Tuning a minibinder against an M48 peptidase domain

A glutamate set between two histidines, in the HEXXH motif typical of zinc peptidases, marks this site on a Peptidase M48 domain-containing protein from Thermodesulfobacteriota. The binder has 67 residues, forming two helices and an acidic tail with a short strand. All structures and binding effects here come from calculation, and only experiments could confirm them.

Target sequence: MSNPWTTIALLLSLILIQAERNAYGKELQTNYATITYSDDELLNKFNKNITLTRQLRLMMRNKKIFTIQDEVKGKVDIIVEKVETVLEMFPNILQFNLNVLATAGDVQQVYQARYGKRADHIAYYSLKDKTITISTQDASLRVLSHEIGHVVVDHYYKIRTPSKIQEVLAQYAEKYTSRDE

Starting binder: DEEAEEELDKMLAKLRKLIDDGSPKAIQEFSELLPKVIELIKEHGFEDLSDDDDDDDDVYFFEPDDD

The predicted pose of the binder on its target:
């Protein structure tokens, strides 16, 4: 029997986390990511914009897909695994956040709020936050694979890799994850 | 040192060429070259190359390969 104070503290923590997330949207847990999004309509648009190759669609056949959430989870999981395979990088622990926003303007606002700078980008990965922030309007297999490339490299190497190497590896992941060979 | 940085730049350019090539041989050459690049970085302390401030922040933007 767990200590009742520990159980109460865990329940209160879960309630506070859930209340905060309900105020700002919804959460979907995958094998590798915690996905945040405002509503199911946005998640459905995100799902539709992530168009898989034939090889990746074959990997989806082995998954139980009943809901849009199941489909997005499946897509994110297989893209992560494909990027790991393409890069030949298999971190022991890989966990990140995927913040799904509606437009590039929303991405810019989140970036500006966090870093105090303006940037005209449709997606980015924050090393300190372990978070991909992405515009649904601009999302694609290539964009998502690029940012997941940064995630994999970040988790694979124990040294901080220079940004030029990070970008080379993310471009590699982007190109060869979307390749049907 | 400058000589090591120049070697790193040459290896990075070759990695980008191999990505553009995309042949099975180029992919294998990429996989063989990448560990050498990582070792060069470790040997010379290039883990935080601050020759460009925007490249050294903790944010990695999606950048199209057209430029």
């Amino acid at each position: 029997m767990s200590n009742p104070w520990t159980t109460i503290a865990l329940l209160l923590s879960l309630i506070l986390i859930q209340a905060e997330r309900n105020a700002y949207g919804k959460e979907l847990q995958t094998n590798y990511a915690t996905i945040t999004y405002s509503d199911d309509e946005l998640l459905n648009k995100f799902n539709k914009n992530i168009t898989l190759t034939r090889q990746l669609r074959l990997m989806m056949r082995n998954k139980k897909i009943f809901t849009i959430q199941d489909e997005v989870k499946g897509k994110v999981d297989i893209i992560v695994e494909k990027v790991e395979t393409v890069l030949e990088m298999f971190p022991n622990i890989l966990q990140f956040n995927l913040n799904v926003l509606a437009t590039a303007g929303d991405v810019q606002q989140v970036y500006q709020a966090r870093y105090g700078k303006r940037a005209d980008h449709i997606a980015y990965y924050s090393l300190k936050d372990k978070t991909i922030t992405i515009s649904t309007q601009d999302a694609s297999l290539r964009v998502l694979s690029h940012e997941i490339g940064h995630v994999v490299v970040d988790h694979y190497y124990k040294i901080r890799t220079p940004s030029k190497i990070q970008e080379v590896l993310a471009q590699y992941a982007e190109k060869y994850t979307s390749r049907d060979e | 040192d400058e000589e090591a940085e120049e070697e790193l730049d040459k290896m990075l350019a070759k990695l980008r060429k191999l990505i553009d090539d995309g042949s099975p041989k180029a992919i294998q050459e990429f996989s063989e070259l990448l560990p050498k690049v990582i070792e060069l970085i470790k040997e010379h302390g290039f883990e935080d190359l601050s020759d460009d401030d925007d490249d050294d922040d903790d944010v990695y933007f999606f950048e199209p390969d057209d430029d």

In the starting model, the binder's helices lie against the target helix that includes Ile165, Val168, Leu169 and Tyr172. Its tail pairs with the target backbone at Ala123, Tyr125 and Leu127, bringing binder Phe62 up to the motif's His146 and Glu147. Each step mutates the current lead, initially this starting binder, and is judged against it.

The first step, isoleucine 27 to valine with lysine 42 to alanine, is predicted to be neutral. Both sit in the second helix. Valine still reaches target Tyr176, while alanine gives up the contact with target Ile159, which therefore looks dispensable. The lead is unchanged.

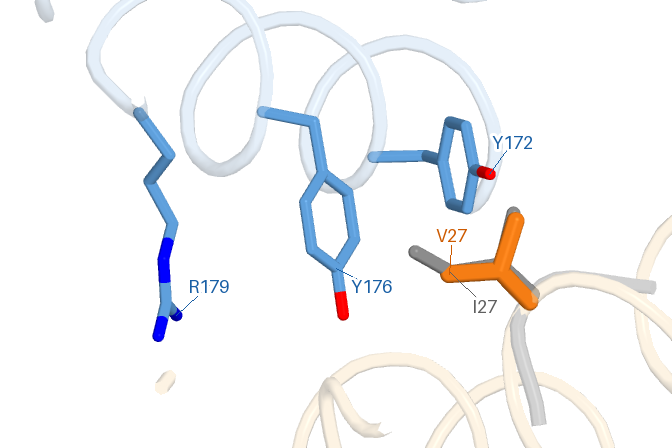
Isoleucine 27 to valine near target Tyr172, Tyr176 and Arg179, with the old side chain gray, the new one orange and target residues blue. Throughout, dashed lines are the polar contacts of just the one model drawn; some don't hold up in repeat predictions, and the text doesn't count them.

Changing valine 37 and isoleucine 41 to phenylalanine, glutamate 47 to leucine and aspartate 58 to methionine scores below the lead, with no reliable placement of the binder. Ile41 had rested on target Pro162 and Ile165, with Val37 grazing the latter. Two rings may crowd that spot, though the tail mutations could also contribute.

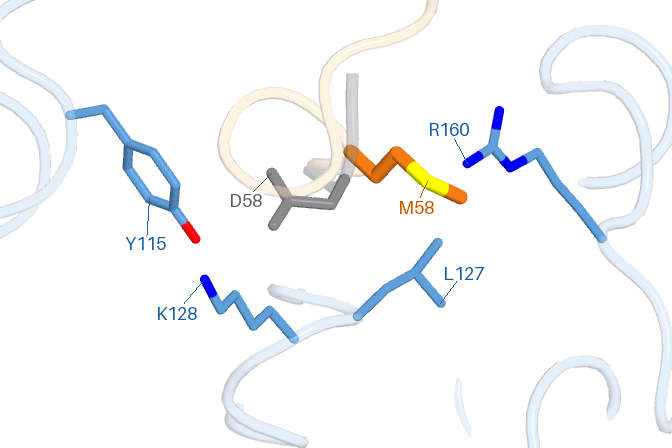
Aspartate 58 to methionine, with target Tyr115, Leu127, Lys128 and Arg160.

With glutamate 47 to isoleucine and aspartate 65 to asparagine, the score holds level. In the tail, Ile47 keeps target Ile159 and adds Arg160, while Asn65 loses a marginal touch on target Gln171. Neither mutation is kept.

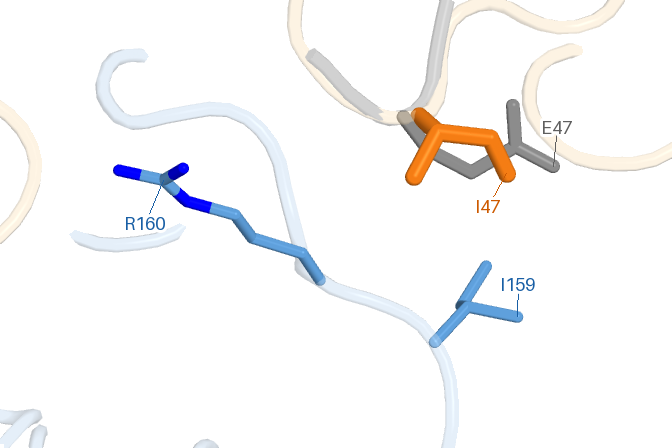
Glutamate 47 to isoleucine beside target Ile159 and Arg160.

Aspartate 58 to glutamate plus phenylalanine 61 to asparagine also leaves the score about where it was. Residue 58 loses its packing but keeps its backbone hydrogen bond to target Leu127. In the strand, Phe61 had covered target Tyr111, Ala119, His121 and Tyr124; asparagine retains only His121. The ring apparently matters less than its contacts suggest.

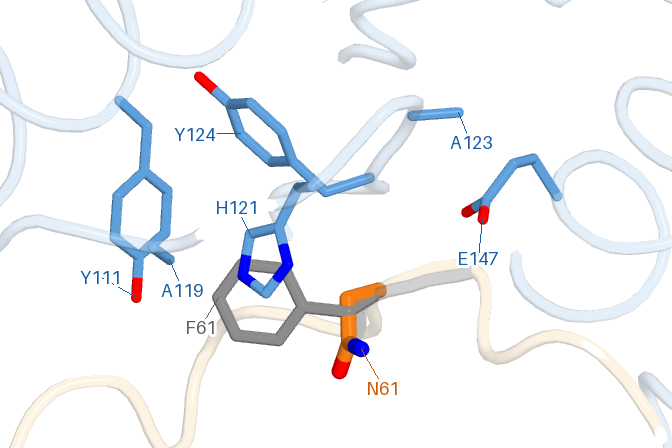
Phenylalanine 61 to asparagine among target Tyr111, Ala119, His121, Ala123, Tyr124 and Glu147.

The calculation disfavors isoleucine 19 to proline with isoleucine 41 to alanine, and cannot settle on a binding mode. Ile19, in the first helix, had packed on target Val168 and Tyr172 while its backbone bonded to Lys175 and Tyr176. Proline may distort that turn, and alanine probably leaves a gap against target Pro162.

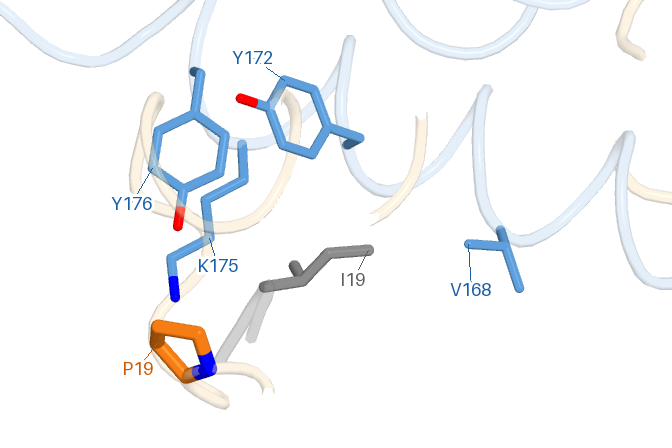
Isoleucine 19 to proline, laid onto the earlier design's pose, with target Val168, Tyr172, Lys175 and Tyr176.

Phenylalanine 30 to tyrosine together with valine 37 to phenylalanine is predicted to be deleterious, and the docking is again uncertain. Phe30, in the second helix, had nestled among target Val168, Leu169 and Tyr172, where a hydroxyl might lack a partner. Phe37 has now appeared in two poorer variants, but never alone.

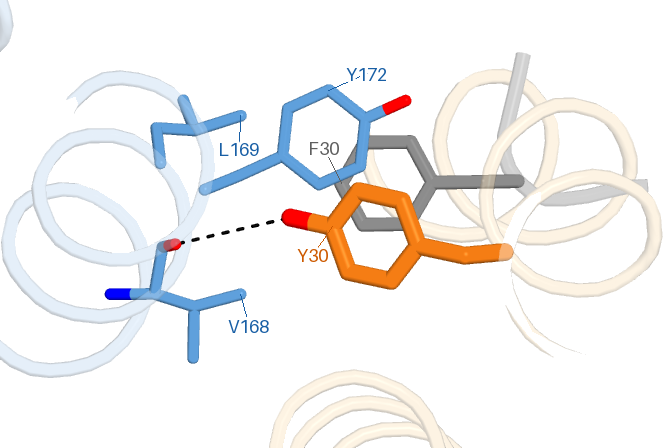
Phenylalanine 30 to tyrosine against target Val168, Leu169 and Tyr172.

Leucine 49 to isoleucine and phenylalanine 61 to glycine make no appreciable difference. Tail residue 49 comes away from target Pro162 and glycine only brushes its neighbors, while binder Phe62 gains a backbone bond to target Ile122. Position 61 seems to manage without a side chain.

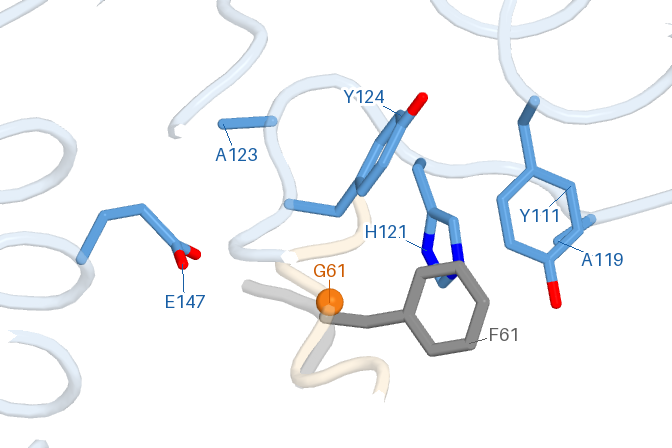
Phenylalanine 61 to glycine, with target Tyr111, Ala119, His121, Ala123, Tyr124 and Glu147.

Next, aspartate 57 to glutamate with aspartate 58 to serine scores on a par with the lead, which remains the starting binder. The backbone bonds to target Arg160 and Leu127 survive, although serine stops packing on Leu127 and Lys128. This stretch appears to hold mainly through its main chain.

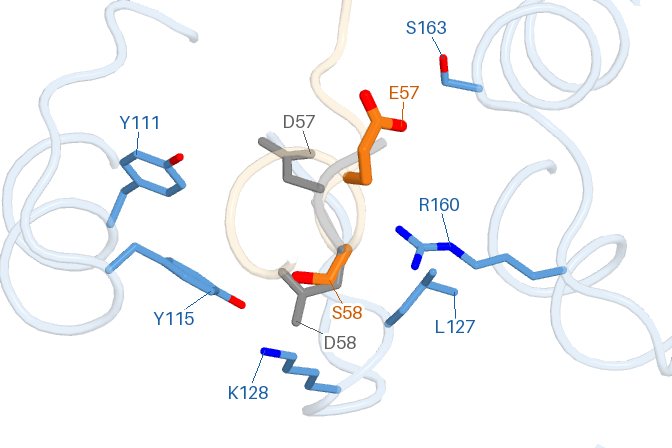
Aspartate 58 to serine and aspartate 57 to glutamate near target Tyr111, Tyr115, Leu127, Lys128, Arg160 and Ser163.

On changing isoleucine 27 to lysine and serine 31 to histidine, the modelled interaction gets much stronger. Ser31, in the second helix, had no stable partner. Histidine packs on target Leu87, Glu88 and Tyr172, and hydrogen bonds to Tyr172 and the backbone of Val86. Lysine keeps the contact with target Tyr176. A polar ring able to both fill space and bond is the likelier source of the gain, though neither mutation is tested alone. This becomes the current lead.

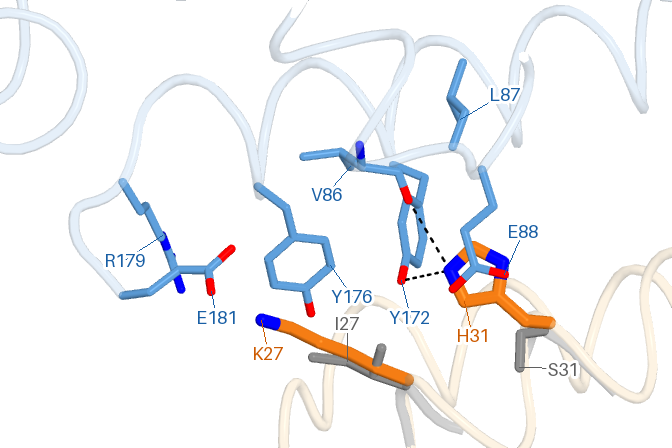
Serine 31 to histidine and isoleucine 27 to lysine, with target Val86, Leu87, Glu88, Tyr172, Tyr176, Arg179 and Glu181.

Arginine 16 to leucine, glycine 22 to phenylalanine, histidine 31 to isoleucine and aspartate 65 to tyrosine together score far below the new lead, yielding no trustworthy complex. Isoleucine cannot make the histidine's side-chain hydrogen bonds. Phenylalanine may also strain the loop between the helices, where Gly22 had bonded through its backbone to target Tyr176.

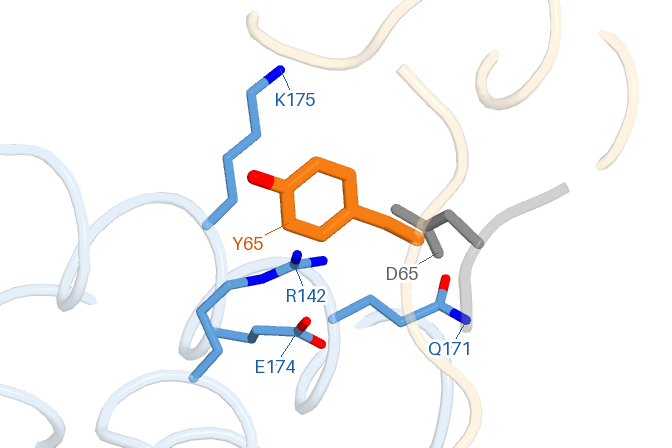
Aspartate 65 to tyrosine near target Arg142, Gln171, Glu174 and Lys175.

Phenylalanine 61 to proline with phenylalanine 62 to tyrosine comes out neutral. Pro61 packs only on target His121. Tyr62 stays against target Ile122, Val143 and His146 and adds a hydrogen bond to Glu174, while backbone bonds to target Lys175 and Arg160 disappear elsewhere. The lead stands.

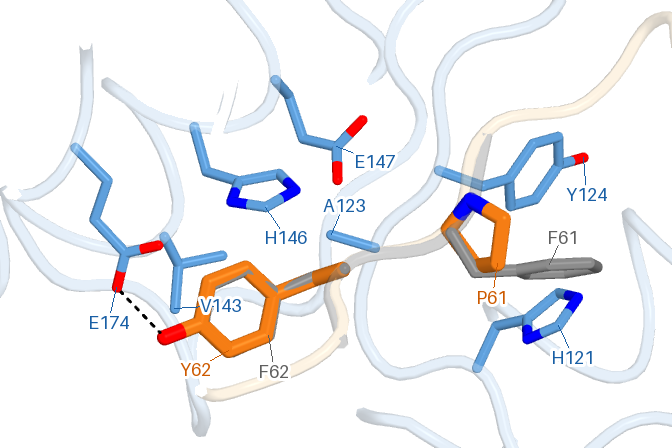
Phenylalanine 62 to tyrosine and phenylalanine 61 to proline, with target His121, Ala123, Tyr124, Val143, His146, Glu147 and Glu174.

When histidine 31 to proline accompanies phenylalanine 62 to tyrosine, the modelled interaction gets much weaker. Tyr62 sits much as it did in the previous step, so suspicion falls on Pro31. It loses target Val86, Leu87 and Glu88, scarcely reaches Tyr172, and may kink the helix.

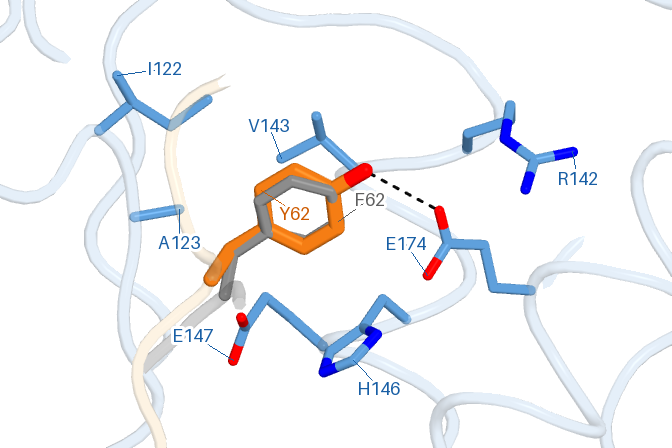
Phenylalanine 62 to tyrosine among target Ile122, Ala123, Arg142, Val143, His146, Glu147 and Glu174.

Lysine 27 to methionine, aspartate 58 to proline, phenylalanine 61 to tyrosine and phenylalanine 62 to tryptophan are strongly disfavored as a set. Met27 leaves target Tyr176, and Pro58 forfeits the salt bridge to target Arg160 that aspartate makes in this lead. The acidic tail rearranges, while both new rings keep part of the old packing and Trp62 bonds to target Glu174. These contacts do not single out a cause.

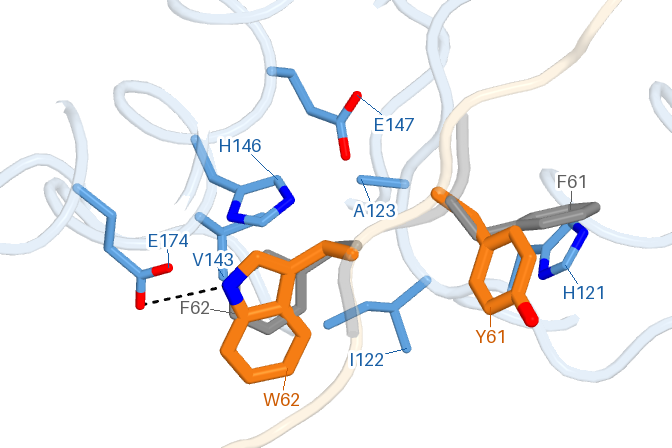
Phenylalanine 62 to tryptophan and phenylalanine 61 to tyrosine, with target His121, Ile122, Ala123, Val143, His146, Glu147 and Glu174.

The combination of leucine 12 to phenylalanine, arginine 16 to proline, phenylalanine 30 to glutamate and aspartate 58 to glutamate scores far below the lead, and the binder's position is unresolved. Leu12 had lain against target Lys164 and Ile165, and Arg16 against Val168. Glu58 was tolerated earlier, so likelier causes are the extra bulk at 12, a proline within the first helix, or a charge on the hydrophobic patch under residue 30.

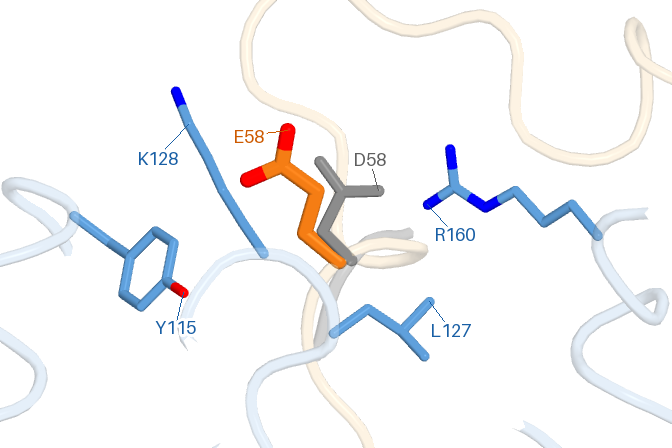
Aspartate 58 to glutamate beside target Tyr115, Leu127, Lys128 and Arg160.

Isoleucine 38 to methionine with isoleucine 41 to valine is predicted to be beneficial. In the second helix, Met38 keeps target Tyr157 and extends to Ile165, which the shorter Val41 releases while staying on Pro162. The flexible methionine may use room that valine frees. Both are carried forward.

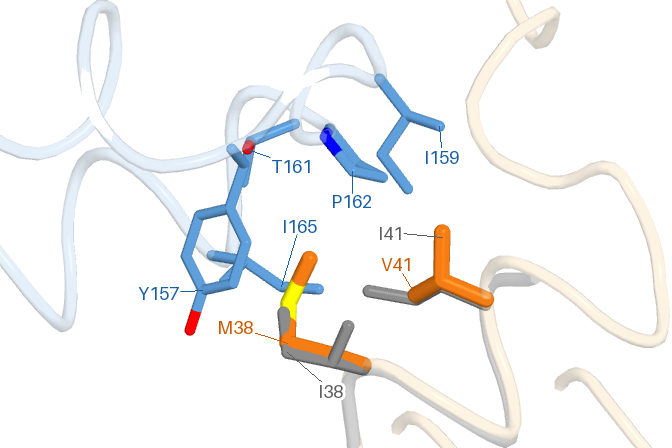
Isoleucine 38 to methionine and isoleucine 41 to valine, with target Tyr157, Ile159, Thr161, Pro162 and Ile165.

Isoleucine 19 to threonine, leucine 34 to isoleucine, tyrosine 60 to leucine and phenylalanine 61 to serine score above that lead and replace it. Thr19 lets go of target Val168 but keeps Tyr172 and its backbone bonds, and Ile34 stays on target Leu169. Leu60 adds target Leu127 to its contacts with His150, Ser163 and Gln166, while Ser61 packs only on His121. Binder Asp58 trades its Arg160 salt bridge for hydrogen bonds to target Tyr115 and Ser126. The strand may be better seated, but the credit cannot be divided.

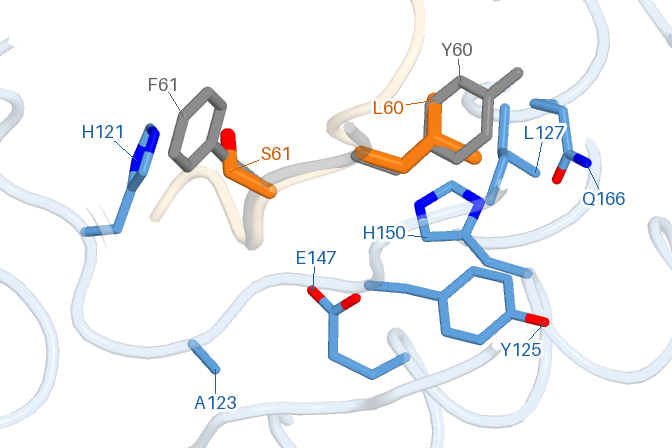
Tyrosine 60 to leucine and phenylalanine 61 to serine, with target His121, Ala123, Tyr125, Leu127, Glu147, His150 and Gln166.

This design is the best of the run, scoring far above the start with a confidently predicted interface. It carries Thr19, Lys27, His31, Ile34, Met38, Val41, Leu60 and Ser61.

Final binder: DEEAEEELDKMLAKLRKLTDDGSPKAKQEFHELIPKVMELVKEHGFEDLSDDDDDDDDVLSFEPDDD

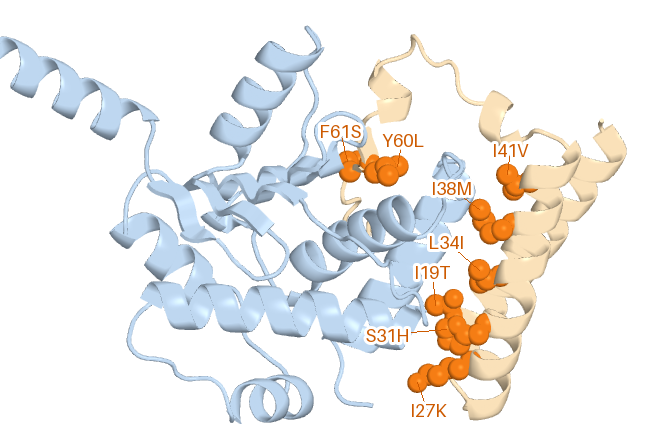
The whole final complex, with the target pale blue, the binder pale orange and side chains that differ from the start as orange spheres.

For this target, the predictions favor a binder that covers the helix around Tyr172 and pairs with the strand around Tyr125. The largest computed gain comes with histidine at binder position 31, bridging target Val86 and Tyr172, and lysine at 27, which in the final model lies on Tyr176 and pairs with Glu181. Around them, the favored binder has phenylalanine at 30 and aliphatic side chains at 12, 15, 34, 37, 38 and 41, on the target surface from Tyr157 to Tyr172.

In the tail, the calculation favors intact backbone pairing at 58, 60 and 62, with Val59 against the target's tyrosines, leucine at 60, and phenylalanine or tyrosine at 62 beside target His146. Position 61 can be small or polar. The changes to avoid, judged only from combined mutations, are prolines in the helices, aromatic bulk at 37 and 41, a polar or charged group at 30, and loss of the histidine at 31.